User: A tryptophan lies on a helix of this target, an antibiotic biosynthesis monooxygenase from a Bacteroidota bacterium. What does an 84-residue minibinder need to fit the surface around it?

Target: MISRLVKMTFDPLKVEEFLRIFEENAEKIRSFPGCKHLELLHSCEFSNILFTFSLWESHENLDEYRASELFVTVWLQTKKLFSAPAEAWSLNKKWPHADNLTKKVKN

Starting binder: GDKLSAQYFKLMANHYLEDAEEAADEAESEEEYEKAFGELAEDSLENFQDYIAWNPRADKKAAKKYFDEFLKDGKKLLKKLLAR

Model: We can follow binder mutations, each made on the template, the best design so far. Every structure and every shift in binding is computed, with no measurement to confirm it.

User: What about N47D? Asn47, on the binder's second helix, only grazes target Trp75 and Lys79.

Model: The calculation favors it, and it becomes the template. Asp47 packs against target Lys79 and forms a salt bridge with it, while binder Asp43 loses its own. The new charge pair may be better placed here.

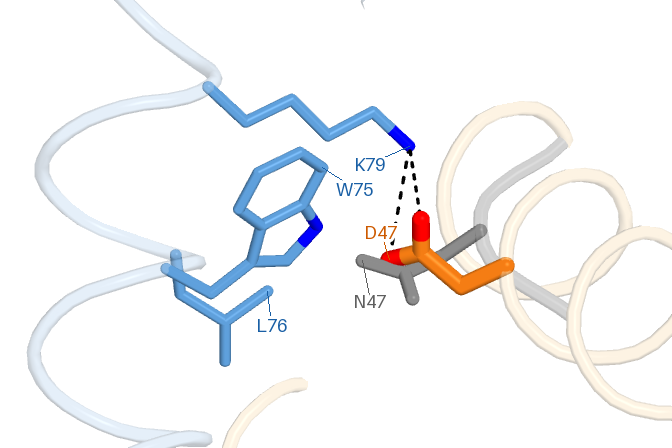
N47D near Trp75 and Lys79, with the old side chain gray, the new one orange and target residues blue. Throughout, dashed lines are the polar contacts of just the one model drawn; some don't hold up in repeat predictions, and the text doesn't count them.

User: And W54M? Trp54, on the same helix, rests against target Arg4 and Ala88.

Model: That is a predicted loss. Met54 contacts target Trp75, Ala86 and Ala88 and makes a backbone hydrogen bond to Arg4. However, binder Tyr8, Asp19 and Asp43 lose contacts, which may outweigh these.

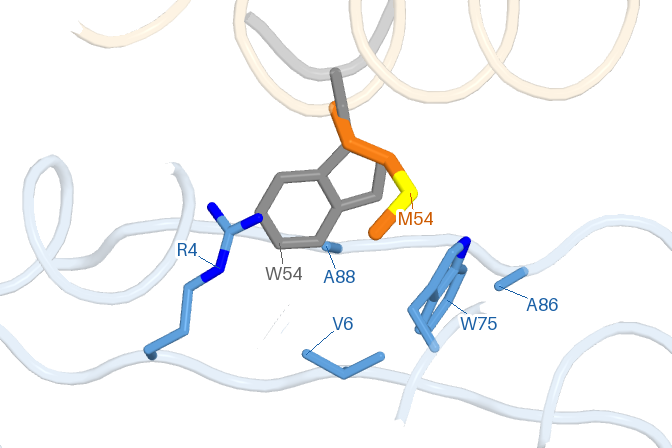
W54M near target Arg4, Trp75 and Ala88, with the old binder overlaid on the new pose.

User: Consider Q7A+Y8E+L11W, on the first helix. Gln7 hydrogen-bonds to the backbone of target Ala67; Tyr8 touches Ala67, Phe71 and Val72; Leu11 touches Ser68, Glu69 and Val72.

Model: The calculation strongly disfavors this candidate and finds no reliable pose. Charge and bulk may both disturb the nonpolar patch, but their effects cannot be separated.

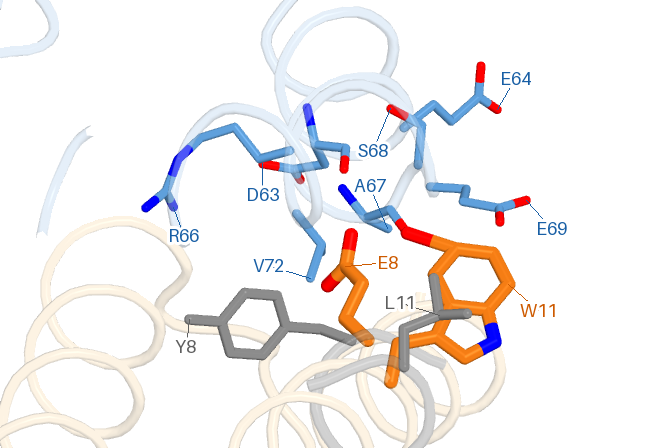
Y8E and L11W near target Ala67, Ser68 and Val72.

User: What of Q7M+Y8W+W54D, altering the contacts with target Ala67, Phe71, Val72, Arg4 and Ala88?

Model: It is much less likely to bind, by the model. Its placement is uncertain, so contacts cannot identify a culprit.

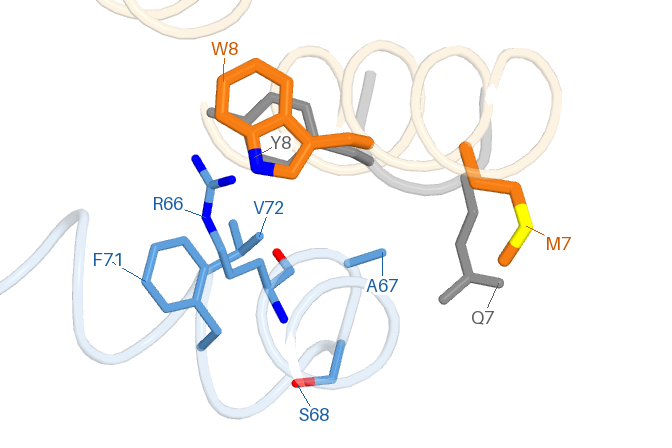
Y8W and Q7M near target Ala67, Phe71 and Val72.

User: And Y8D alone, replacing the ring against target Ala67, Phe71 and Val72?

Model: A large predicted loss follows, with no dependable pose. A short, charged aspartate probably cannot cover that hydrophobic surface.

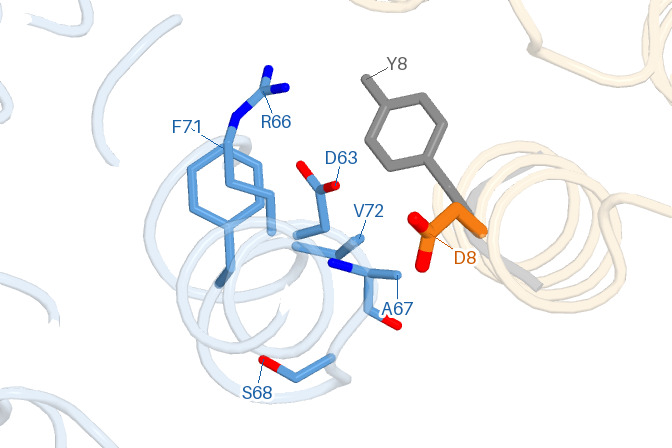
Y8D overlaid on the earlier pose, near target Phe71 and Val72.

User: Take L4K+L11K+H15Y. Leu4 touches target Asp63, Glu64 and Ala67, Leu11 lies against Val72 and its neighbors, and His15 hydrogen-bonds to Glu69 while touching Val72 and Leu76.

Model: This is heavily disfavored by the calculation, and no clear pose emerges. Losing the leucines' packing may cost more than nearby acids can repay to lysines.

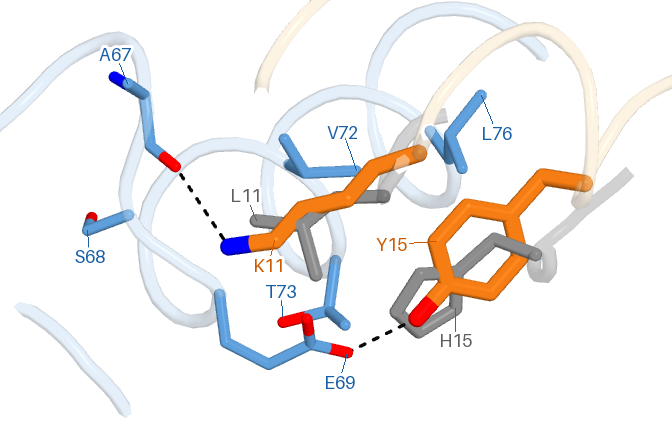
H15Y and L11K near target Glu69, Val72 and Leu76.

User: How about Q7F+L11S+D47W, where the old residues meet target Ala67, the Val72 patch and Lys79, respectively?

Model: By the model, binding becomes far less likely. A hydrogen bond, a hydrophobic side chain and a salt bridge go together, and without a trustworthy pose their shares are unknown.

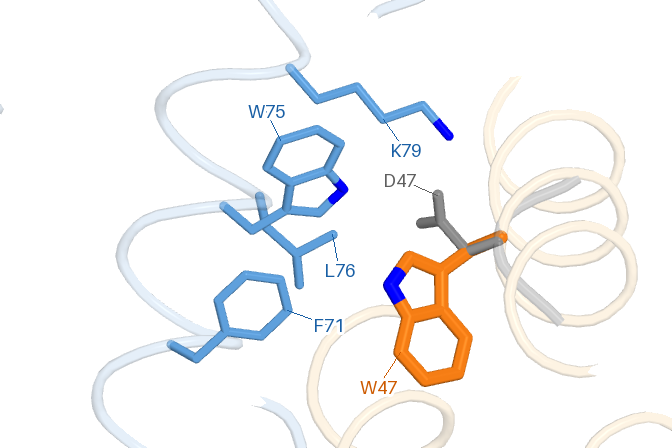
D47W overlaid on the earlier pose, near target Trp75 and Lys79.

User: What does Q7Y do, given Gln7's hydrogen bond to target Ala67?

Model: It brings a predicted loss. Tyr7 makes no lasting target contact, and binder Trp54 leaves target Arg4. The ring seems unable to replace the amide's reach to the backbone.

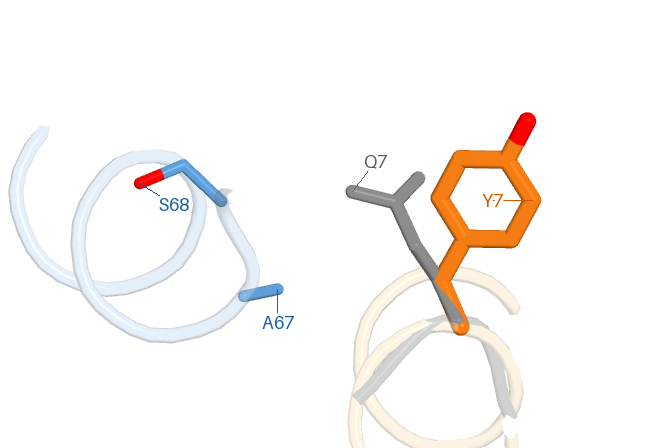
Q7Y near target Ala67 and Ser68.

User: And H15Y alone, where histidine meets target Glu69, Val72 and Leu76?

Model: The prediction is essentially unchanged, so the template stays. Tyr15 keeps the hydrogen bond and packing, and also touches target Thr73. Either polar ring appears adequate, which points toward the lysines in L4K+L11K+H15Y.

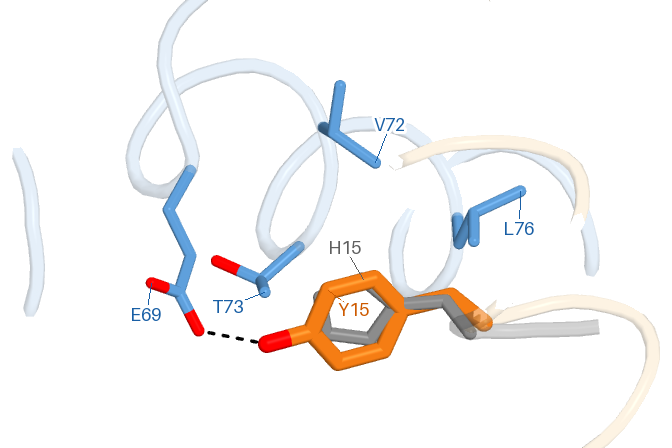
H15Y near target Glu69, Val72, Thr73 and Leu76.

User: What about L11Y, at the leucine against target Ser68, Glu69 and Val72?

Model: The predicted loss is large, and the binder has no convincing placement. Tyrosine may be too bulky for this spot.

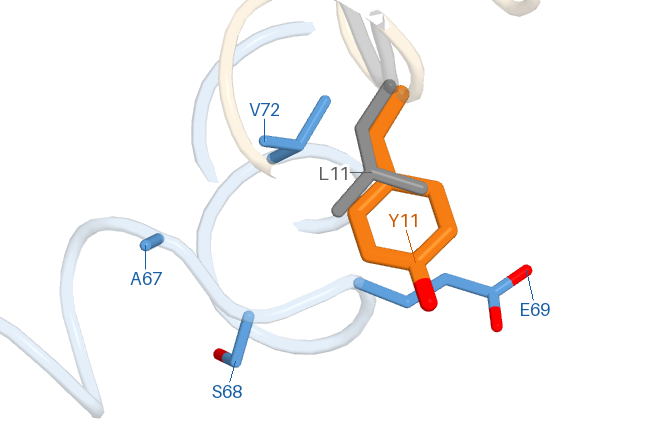
L11Y near target Ser68, Glu69 and Val72.

User: Consider L4I+Q7N+Y51H. Leu4 meets target Asp63, Glu64 and Ala67, Gln7 bonds to Ala67, and Tyr51, on the second helix, leans on target Arg66.

Model: The calculation disfavors it. Asn7 retains the hydrogen bond, but Ile4 misses target Ala67 and His51 only brushes Arg66. Binder Asp19 and Trp54 also lose contacts, suggesting a generally looser fit.

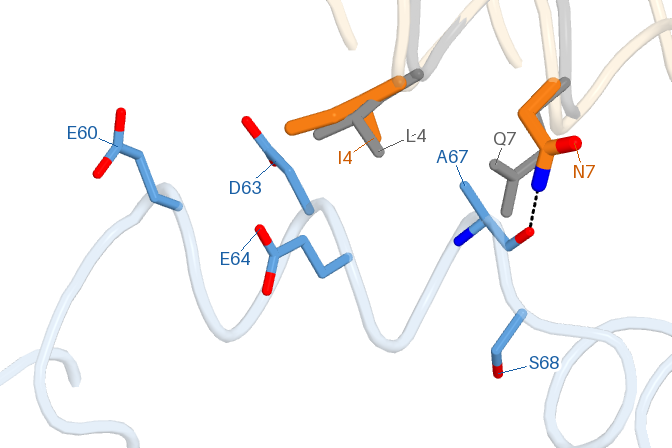
L4I and Q7N near target Asp63, Glu64 and Ala67.

User: And D19E+Y51F+W54M? Asp19, on the first helix, forms a salt bridge with target Lys80; Tyr51 touches Arg66; Trp54 touches Arg4 and Ala88.

Model: This candidate is more likely to bind, by the model, and becomes the template. The pose shifts. Glu19 has no stable partner, Phe51 stays on target Arg66, and Met54 reaches Trp75, Ala86, Ala88 and Arg4 as it did alone.

Binder Asn55 gains hydrogen bonds to target Arg4 and Arg66, perhaps offsetting the lost His15 bond to Glu69 and the packing of Leu4 and Tyr8 on Ala67. Since W54M alone is disfavored, the credit goes to the combination.

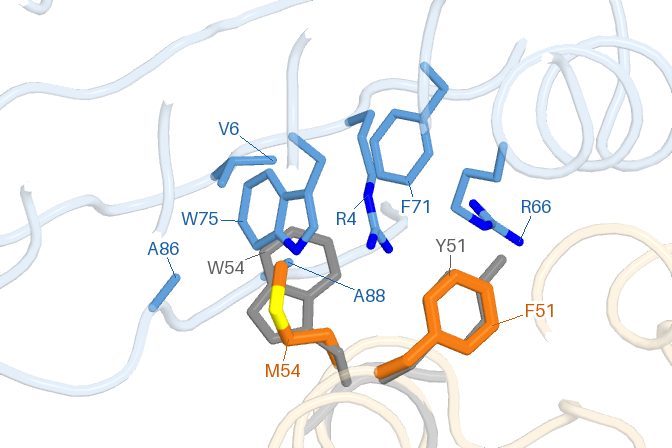
W54M and Y51F near target Arg4, Arg66 and Trp75, with the old binder overlaid on the new pose.

User: What about L11H, with Leu11 now against target Glu69 and Val72?

Model: The model rates it less likely to bind. His11 touches only target Val72, and binder Met12 loses that contact. A polar ring probably fits less snugly than leucine.

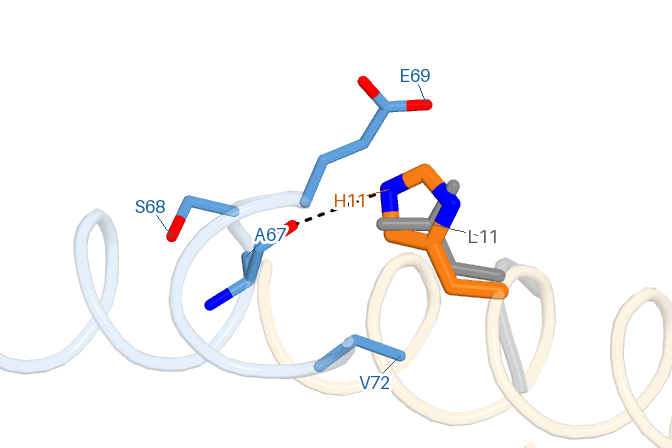
L11H near target Glu69 and Val72.

User: And D47E, lengthening the acid paired with target Lys79?

Model: It is strongly disfavored by the calculation. Glu47 keeps the salt bridge and hydrogen-bonds to target Trp75, while binder His15 regains Glu69 and Val72. These contacts do not explain the result.

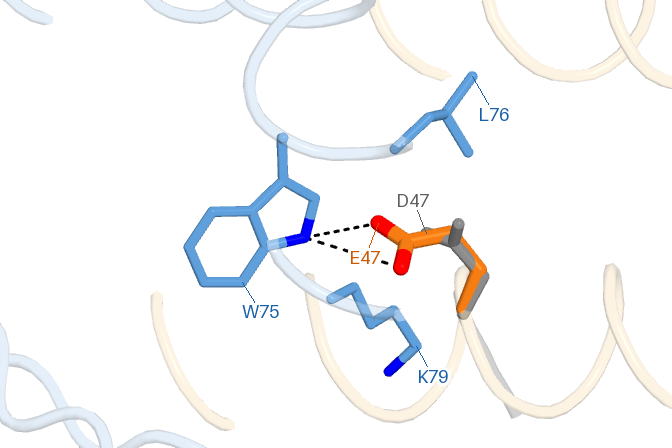
D47E near target Trp75 and Lys79.

User: Take Y8D+L11A+F51W. Tyr8 covers target Phe71 and Val72, Leu11 meets Glu69 and Val72, and Phe51 meets Arg66.

Model: That gives a large predicted loss and no settled pose. Y8D alone does likewise on an earlier template, so it may suffice here.

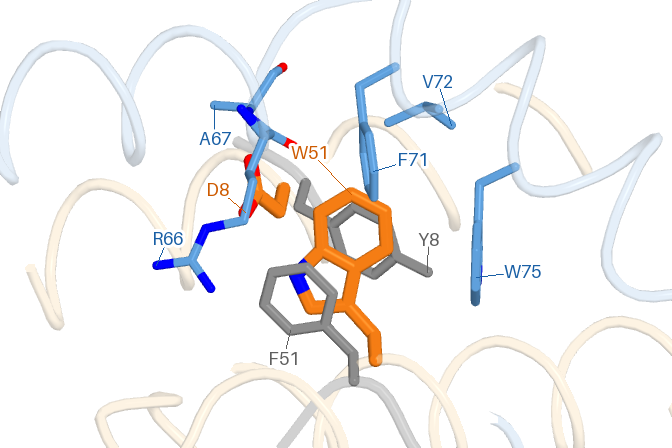
Y8D and F51W near target Arg66, Phe71 and Val72.

User: What of D47N, restoring asparagine where Asp47 pairs with target Lys79?

Model: It is a predicted gain and becomes the template. Asn47 still packs against target Lys79, binder Glu46 and Asp50 form salt bridges with that lysine, and His15 bonds to Glu69 again. The preference at position 47 apparently depends on the pose, with neighboring acids now supplying the charge.

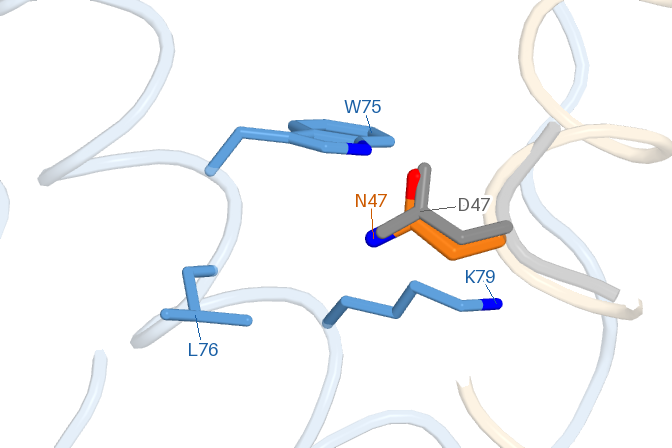
D47N near target Trp75 and Lys79.

User: And K3D, at a first-helix lysine with no persistent target contact?

Model: The calculation shows no real change, so the template stays. Asp3 also lacks a partner, which probably explains it. Binder Leu4 regains target Ala67, while binder Asp2 loses both its salt bridge to Arg66 and its like-charge contact with Asp63.

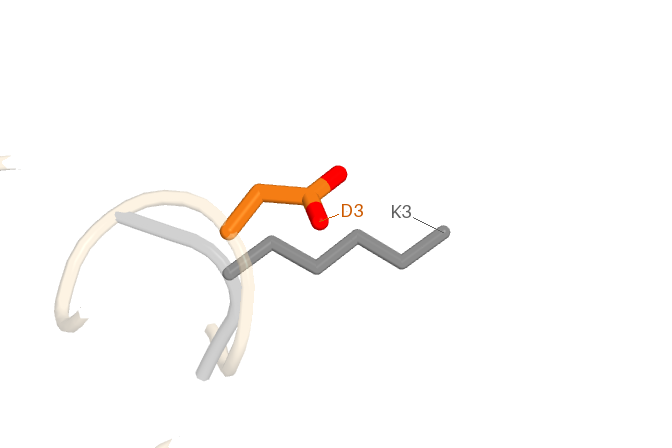
K3D, with no target residue close enough to draw.

User: Which design is best overall?

Model: The one carrying D19E+Y51F+W54M, with Asn47 restored. The calculation favors it greatly over the start and is confident in its interface.

Final binder: GDKLSAQYFKLMANHYLEEAEEAADEAESEEEYEKAFGELAEDSLENFQDFIAMNPRADKKAAKKYFDEFLKDGKKLLKKLLAR

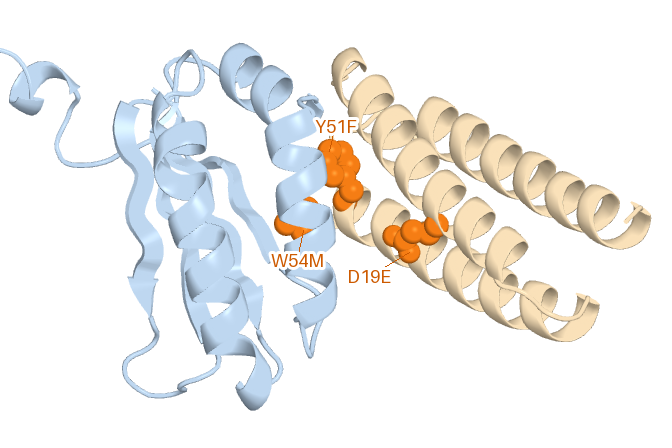
The final complex, target pale blue and binder pale orange, with side chains that differ from the start as orange spheres.

User: So what does this target want?

Model: The predictions favor hydrophobic cover for target Phe71, Val72, Trp75 and Leu76, supplied by binder Tyr8, Leu11 and Met12. Alongside them, they favor keeping binder Leu4 against target Asp63 and Glu64, Gln7 at Ala67, and histidine or tyrosine at position 15 to hydrogen-bond with Glu69.

On the second helix, they favor acids facing target Lys79, ultimately binder Glu46 and Asp50 around a neutral Asn47. Binder Phe51 and Met54 are favored as part of a combination with Glu19, packing against target Arg66 and the Trp75 and Ala88 surface while binder Asn55 bonds to Arg4 and Arg66.

They disfavor aspartate at binder position 8, tyrosine at 7, tyrosine or histidine at 11, glutamate at 47, and Met54 introduced alone.